User: The target is the acyl-coenzyme A thioesterase THEM4 from Fibrobacterota, possibly one domain of it, and the binder is a nanobody, numbered sequentially.

Target sequence: MRPLMHEPYPAGDLQLDRPAFIPKDSGNSPLELNRRRLRDIYHSGCLFNCHIPWLNFHFDDSGILHGVFTCNESGQGYDNMVHGGVIAAIIDASMAQCLMGHGIVGYTTDLSIKYRKPVLIDTKTELKTSIEEVNIGVLYSMKCEILQSRKLVAHATGRFYKTK

Starting nanobody: QVQLVESGGGLVQAGDSLRLSCAASGLTSNNYRMGWFRQAPGREREFVASIFLPTDTTYGTDSVKGRFAISRDNAKNTMYLQMNSLKPEDTAVYYCAATRLGNTLRDAEYWGQGTQVTVSS

Predicted starting complex, target first:
């Protein structure tokens, strides 16, 4: 059985111009350094750290997390569509990673996802994840949007409780 | 409701330091991000530095890295930009910006009127 996304290999059927060695596209900003440090401490065995290294995250100047990925048939649900559970896992991972960049480690208390359009396999997929509200310093409200071909295909809200 | 007022600009010599202040009124919570932009004559407004208020997490553009530092005084609702080792290239009008957490600072909801910084050689 193959992983949800292939380990790094030459660009081909899964992504149009993807190189054989995929360079890290994250910068050295304080947000990116915090994200990697906390990920390595608290998520070293995480599915998206050990088995799906193709999920590339980076922060923009506003502190919003961006991700770029392409799901293959190993993540398929219905024909040609990414399984809704795989999308949920990616969204949750992006929210945790966004928090880690901001220096926060926490766990998911709820996640609400709206699937607006079919999320296609073998298609460049972009996400944006942000902190929308912080209550009493410990409850973090998160938002995520998923796009394919510049169209919103899914979006989510979630809440995380700070543990550290 | 949110209003931003910059101060602290002026004429200085290359190598000098200067601290800009952005007094913010109308902030009802820490659920904002704030930042500094600058615009030199004939150029587009460019990002300088930002602070994520809930955690005081900061970052800045490469051209000012190591020379400028953004900070905040929670008690006074004031954001600062400490500018060290100033160069003539730093000459610009500096603008304070603020927006809700989910928005980008480039499209910030609130802007100050700007303060002039002039660095002579």
């Amino acid at each position: 059985m193959r992983p949800l996304m292939h380990e790094p290999y030459p660009a081909g059927d899964l992504q149009l111009d993807r190189p054989a060695f995929i360079p890290k596209d994250s910068g050295n900003s304080p947000l990116e350094l915090n994200r990697r440090r906390l990920r390595d401490i608290y998520h070293s065995g995480c599915l998206f750290n050990c088995h799906i290294p193709w999920l590339n995250f980076h922060f923009d100047d506003s502190g919003i997390l961006h991700g770029v990925f392409t799901c293959n048939e190993s993540g398929q649900g219905y024909d040609n569509m990414v399984h809704g559970g795989v999308i949920a896992a990616i969204i949750d991972a992006s929210m945790a990673q966004c928090l880690m960049g901001h220096g926060i480690v926490g766990y998911t208390t709820d996640l609400s996802i709206k699937y607006r359009k079919p999320v296609l396999i073998d298609t460049k997929t972009e996400l944006k994840t942000s902190i929308e509200e912080v209550n009493i310093g410990v409850l973090y409200s998160m938002k995520c949007e998923i796009l394919q071909s510049r169209k919103l295909v899914a979006h989510a809200t979630g809440r995380f409780y700070k543990t550290k | 409701q949110v209003q931003l007022v910059e101060s602290g600009g002026g004429l200085v010599q290359a190598g000098d330091s200067l601290r800009l202040s952005c007094a913010a009124s109308g902030l009802t919570s820490n659920n904002y991000r704030m930042g500094w932009f600058r615009q030199a004559p004939g150029r587009e407004r460019e990002f300088v530095a930002s602070i994520f208020l809930p955690t005081d997490t900061t970052y800045g553009t490469d051209s000012v890295k190591g020379r400028f530092a953004i900070s905040r005084d929670n008690a006074k609702n004031t954001m600062y930009l400490q500018m060290n080792s100033l160069k003539p290239e730093d000459t610009a009008v500096y603008y304070c910006a603020a927006t809700r957490l989910g928005n980008t600072l480039r499209d910030a909801e609130y802007w100050g009127q700007g303060t002039q910084v002039t660095v002579s050689s």

Where is the site?

Expert: It spans the target's strand and loop residues from Phe59 to His66, the strand around Ile131, and nearby helices and loops. Every structure here, and every gain, loss or lack of change in binding, is computed rather than measured.

User: The first step is p.Asn103Lys/p.Thr104Tyr/p.Leu105Ile/p.Arg106Tyr, all in CDR3. What happens?

Expert: Predicted binding is improved, and this becomes the parent sequence. The start has no reliable pose, but now Ile105's backbone hydrogen-bonds to target Ser62, while Tyr106 lies against target Phe21 and Asp61 and hydrogen-bonds to the latter. Lys103 and Tyr104 only graze the target.

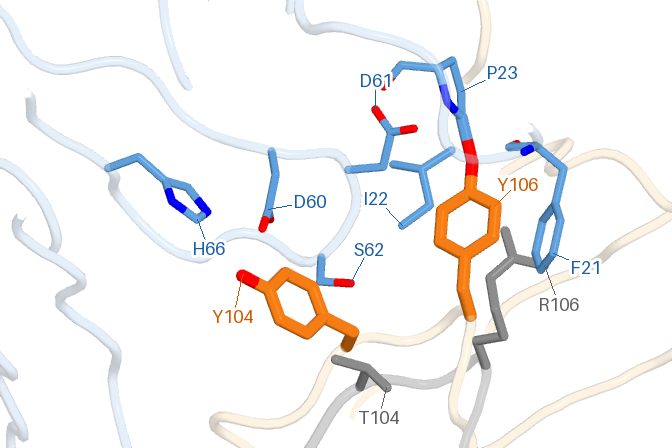
Binder p.Thr104Tyr/p.Arg106Tyr near target Phe21, Asp60 and Asp61, with old side chains gray, new ones orange and target residues blue. Here and below, any dashes link polar atoms that lie close in one sampled model; the discussion ignores those that don't recur across predictions.

User: What about p.Phe52Val/p.Leu101Lys?

Expert: This is a far poorer predicted binder, with no dependable pose. In the parent, CDR2's Phe52 rests on target His102 and Ile131, and CDR3's Leu101 on target Ile131 to Glu133. Shrinking one or charging the other probably spoils nonpolar packing.

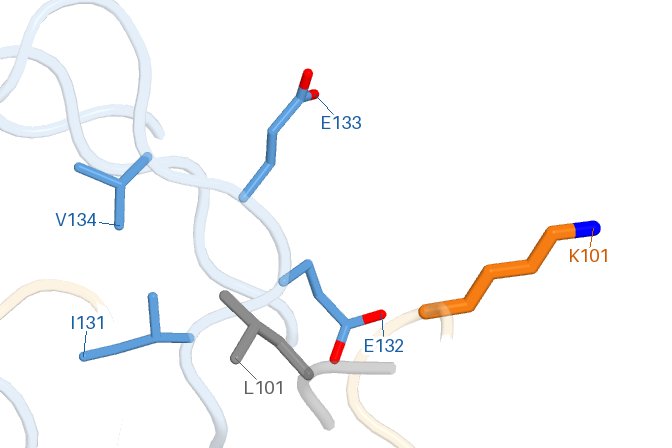
Binder p.Leu101Lys, overlaid on the parent's pose, beside target Ile131 to Val134.

User: And p.Arg33Ile/p.Thr57Ser/p.Leu101Ile?

Expert: It is a better predicted binder and the new parent sequence. In CDR1, Ile33 keeps arginine's packing on target Ser62 without its hydrogen bond, and Ile101 keeps leucine's contacts. In CDR2, Ser57 hydrogen-bonds to target His102, which threonine only brushed, and binder Thr55 also engages that histidine. These contacts may explain the gain, though no substitution is isolated.

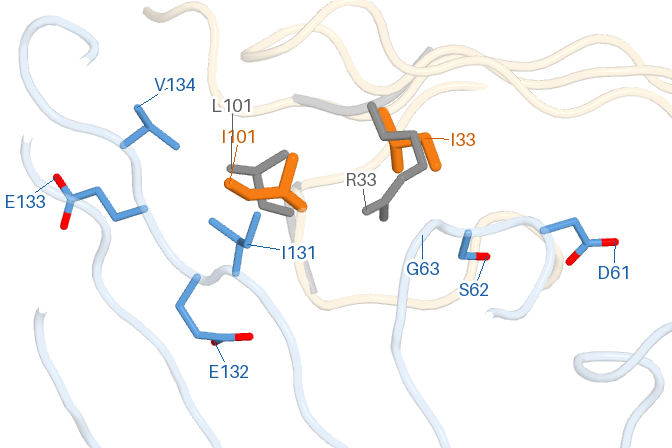
Binder p.Leu101Ile/p.Arg33Ile with target Ser62 and Ile131 to Val134.

User: How does p.Asn31His/p.Ser50Asn/p.Ile101Phe/p.Lys103Leu fare?

Expert: Predicted binding is reduced, and the pose changes. CDR1's Asn31 packs on target Glu133 and hydrogen-bonds to the target's Val134 backbone, whereas His31 has no lasting contact. CDR2's residue 50 trades a hydrogen bond to the target's Asp61 backbone for bonds at Val134 and Ile136. Phe101 sits on target His102 and Ile131, and Leu103 hardly makes contact.

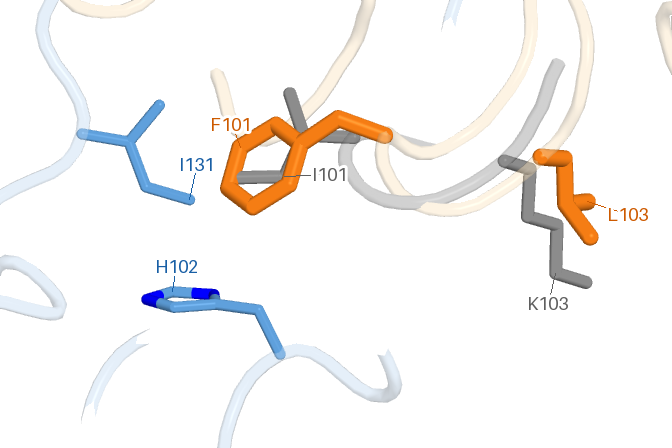
Binder p.Ile101Phe/p.Lys103Leu near target His102 and Ile131, with the parent overlaid on the variant's pose.

User: What does p.Asp56Gly/p.Glu109Gln do?

Expert: It improves predicted binding, and both substitutions carry forward. Neither position, in CDR2 and CDR3 respectively, steadily touches the target before or after, so contacts don't explain it. Removing two negative charges might suit a site with several acidic residues.

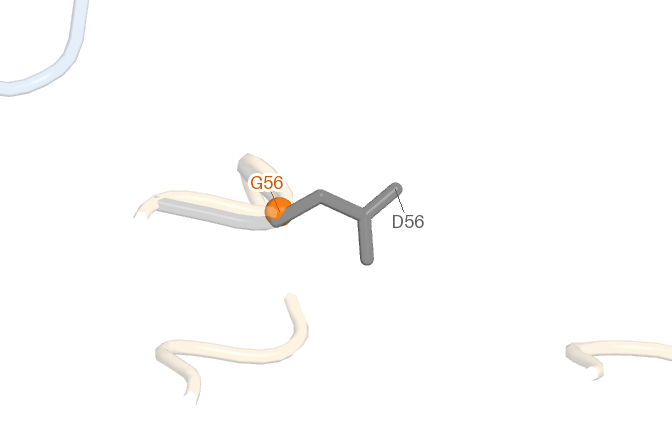
Binder p.Asp56Gly, with no target residue close enough to draw.

User: Next is p.Asn31Arg/p.Thr55Ile.

Expert: Predicted binding is greatly reduced, and no convincing pose remains. Long, charged arginine may be unable to copy Asn31's bond to the target backbone. Isoleucine removes the hydroxyl of Thr55, which nestles against target His102 and Ile104.

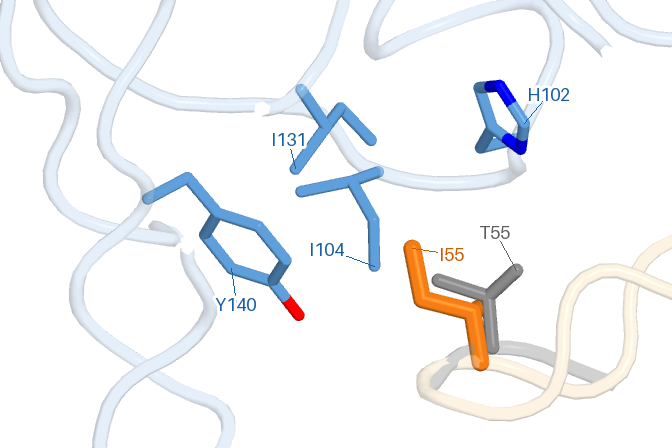
Binder p.Thr55Ile among target His102, Ile104, Ile131 and Tyr140.

User: And p.Ile33Phe/p.Tyr104Phe?

Expert: The variant is a much poorer predicted binder. Phe33 spreads from target Ser62 onto Gly63. The parent's Tyr104 lies on target Asp60, Ile64 and His66, but Phe104 lies on Arg18 and Asp60. Binder Thr55's packing and Ser57's hydrogen bond at target His102 disappear, suggesting that the extra bulk or the missing hydroxyl shifts the fit.

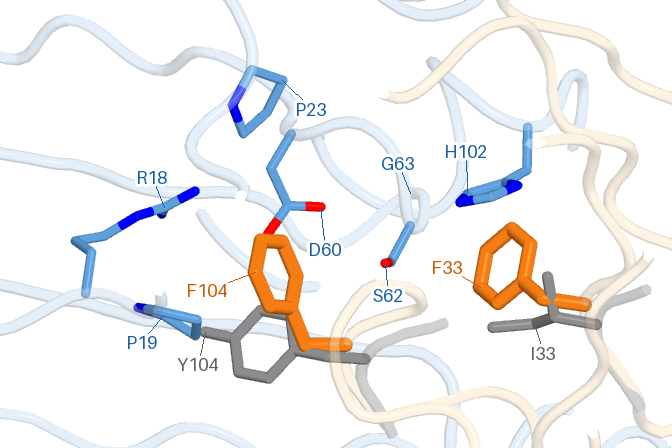
Binder p.Tyr104Phe/p.Ile33Phe with target Arg18, Asp60, Ser62 and Gly63.

User: What about p.Ile33Arg/p.Ile101Leu/p.Tyr104Thr?

Expert: Predicted binding is sharply reduced, with no trustworthy pose. All three are starting residues, but Arg33 and Leu101 allow a pose in the first step. Suspicion therefore falls on Thr104, probably too small to replace tyrosine's packing around target Ile64.

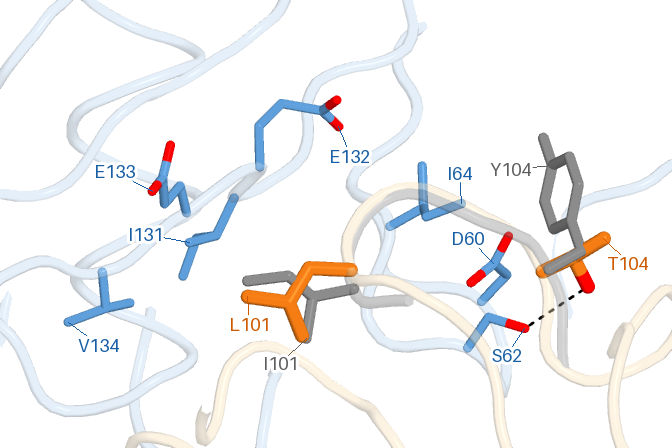
Binder p.Ile101Leu/p.Tyr104Thr with target Asp60, Ile64 and Ile131 to Val134.

User: How about p.Asn31Asp/p.Ser50Glu/p.Pro54Arg/p.Gly102Ala?

Expert: This makes a far poorer predicted binder, lacking a reliable pose. The new acids would sit near target Glu133 and Asp61, and arginine replaces a CDR2 proline resting on target Val134. Binder Gly102 hydrogen-bonds backbone to backbone with target Ile131, where even a methyl group might crowd. Any of these could be responsible.

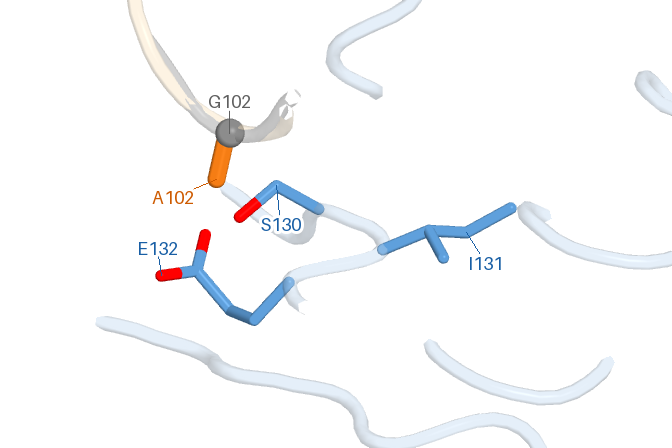
Binder p.Gly102Ala, overlaid on the parent's pose, beside target Ser130 to Glu132.

User: And p.Asn31Val alone?

Expert: Predicted binding is greatly reduced. Valine has no amide to bond with the target's Val134 backbone and makes no steady contact. Binder Thr55 also leaves target Ile104, Ile101 leaves target Glu133, and Arg100 loses a hydrogen bond to the target's Glu132 backbone. Asn31 thus seems to anchor its neighbours too.

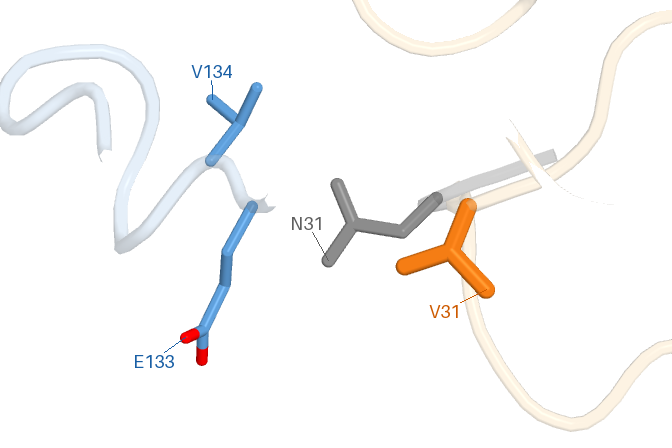
Binder p.Asn31Val beside target Glu133 and Val134.

User: What follows from p.Ile33Glu/p.Ser50Lys/p.Phe52Leu/p.Ile105Glu?

Expert: A much poorer predicted binder, without a credible pose. Both glutamates replace isoleucines touching target Ser62 and may be repelled by neighbouring Asp60 and Asp61. Lysine may be too long to copy Ser50's bond to the target backbone, and leucine lacks Phe52's ring.

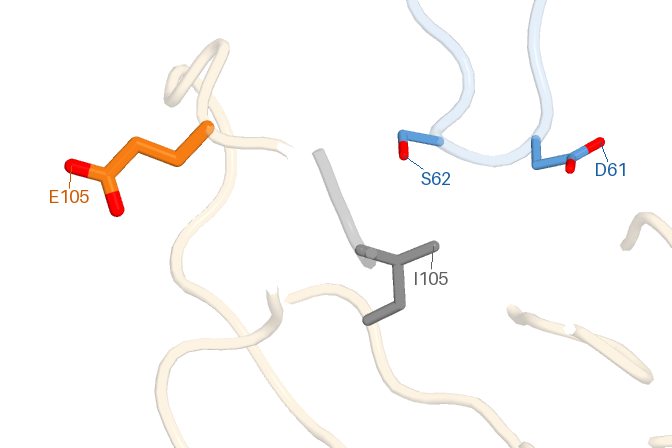
Binder p.Ile105Glu, overlaid on the parent's pose, near target Asp61 and Ser62.

User: Next is p.Pro54Tyr/p.Thr55Ser/p.Lys103Arg/p.Tyr106Leu.

Expert: Predicted binding is reduced by a wide margin. Tyr54 adds contacts with target His102 and Ile131, but Ser55 only skims that histidine, binder Ser57 loses its bond there, and Phe52 moves off target Ile131. Leu106 gives up target Asp61, while Arg103 stays peripheral. The new tyrosine may displace more useful contacts than it makes.

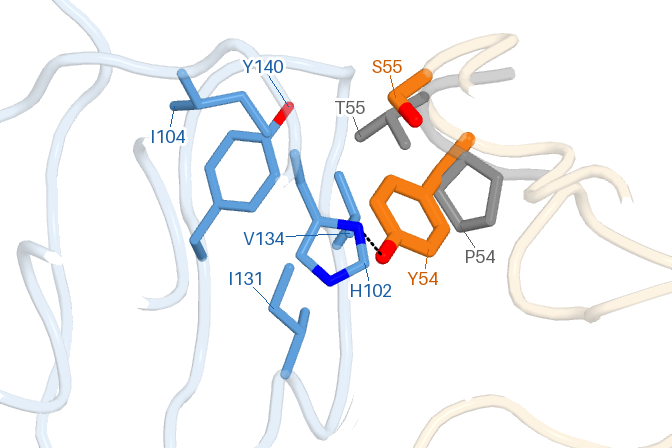
Binder p.Pro54Tyr/p.Thr55Ser with target His102, Ile131 and Val134.

User: And p.Tyr106Arg?

Expert: This is a far better predicted binder and becomes the parent sequence. Tyrosine's hydrogen bond to target Asp61 gives way to a salt bridge, and arginine also lies against target Phe21. Binder Ser57 gains packing on target Leu31, and Tyr59 on target Asp60. Charge pairing probably drives the gain, but the start also has Arg106, so it seems to need the surrounding substitutions.

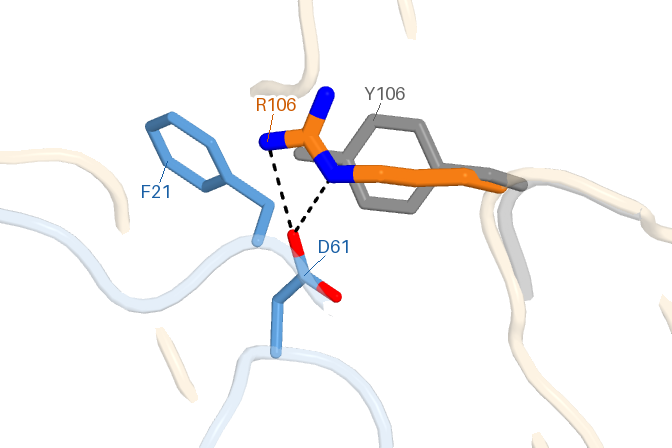
Binder p.Tyr106Arg with target Phe21 and Asp61.

User: What about p.Asn31His/p.Phe52Leu/p.Tyr59His/p.Gly102Asp?

Expert: Predicted binding is heavily reduced, leaving no dependable pose. Besides altering Asn31 and Phe52, this shrinks CDR2's Tyr59, which covers target Pro23, Ser29, Asp60 and Asp61. It also puts an acid where binder Gly102 meets the target strand, near Glu132. The effects can't be separated.

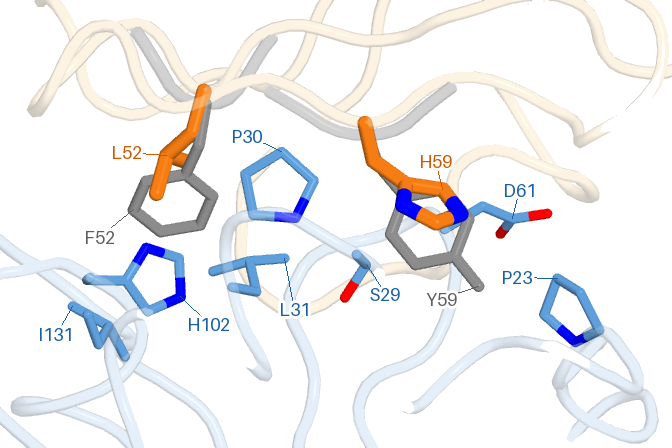
Binder p.Tyr59His/p.Phe52Leu, overlaid on the parent's pose, with target Pro23, Ser29, His102 and Ile131.

User: And p.Asn31Trp/p.Ile33Tyr/p.Ser57Val/p.Arg106Leu?

Expert: It is a much poorer predicted binder, and the pose is uncertain. Large rings may crowd CDR1's contacts with target Val134 and Ser62. Valine cannot make Ser57's hydrogen bond to target His102, nor leucine the salt bridge to target Asp61.

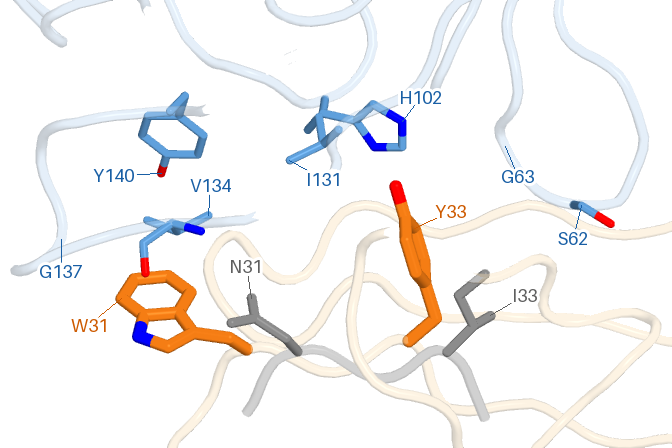
Binder p.Asn31Trp/p.Ile33Tyr near target Ser62, Gly63 and Val134.

User: How does p.Asn31Lys/p.Ile105Ser/p.Arg106Trp do?

Expert: Predicted binding is strongly reduced, with no convincing pose. Lysine removes Asn31's amide, serine offers less surface than Ile105 packs against target Asp61 and Ser62, and tryptophan lacks the charge for the salt bridge. Each may contribute.

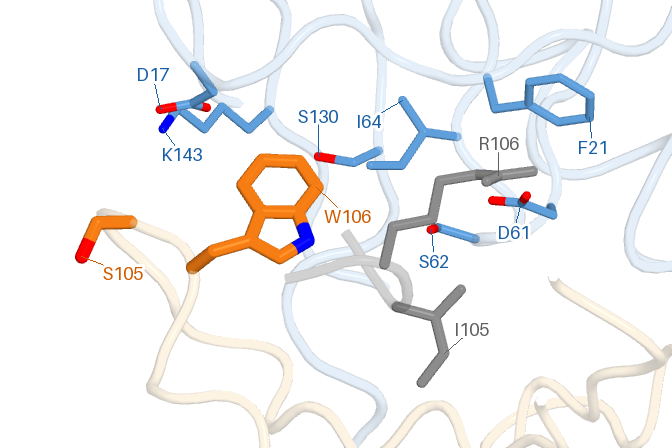
Binder p.Arg106Trp/p.Ile105Ser, overlaid on the parent's pose, near target Phe21, Asp61 and Ser62.

User: Which design is best overall?

Expert: The parent sequence reached with p.Tyr106Arg is a far better predicted binder than the start and has a confidently modelled interface. It carries p.Arg33Ile/p.Asp56Gly/p.Thr57Ser/p.Leu101Ile/p.Asn103Lys/p.Thr104Tyr/p.Leu105Ile/p.Glu109Gln.

Final nanobody: QVQLVESGGGLVQAGDSLRLSCAASGLTSNNYIMGWFRQAPGREREFVASIFLPTGSTYGTDSVKGRFAISRDNAKNTMYLQMNSLKPEDTAVYYCAATRIGKYIRDAQYWGQGTQVTVSS

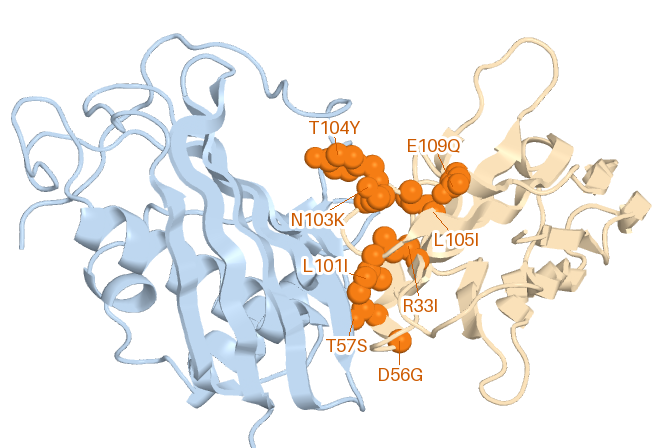
The final complex, target pale blue and binder pale orange, with side chains that differ from the start as orange spheres.

User: So what does this target want from a binder?

Expert: The predictions most clearly favor two residues, each tested alone: Arg106, whose positive charge pairs with target Asp61, and Asn31, whose compact, neutral amide bonds to the target's Val134 backbone.

The other preferences are inferred from contacts and combined substitutions. Around target Asp61 and Ser62, the predictions favor nonpolar Ile33 and Ile105, small Ser50 and broad Tyr59, with Tyr104 against target Ala20 and Ile64. Along target Ile131 to Val134, they favor Phe52, Pro54 and Ile101 for packing, and Gly102 for backbone pairing. At target His102, they favor the small hydroxyl side chains of Thr55 and Ser57.

They disfavor replacing Asn31, removing Arg106's charge, adding acids near the target's own, charging binder position 101, shrinking Phe52 or Tyr104, and placing bulky rings at binder positions 33 or 54.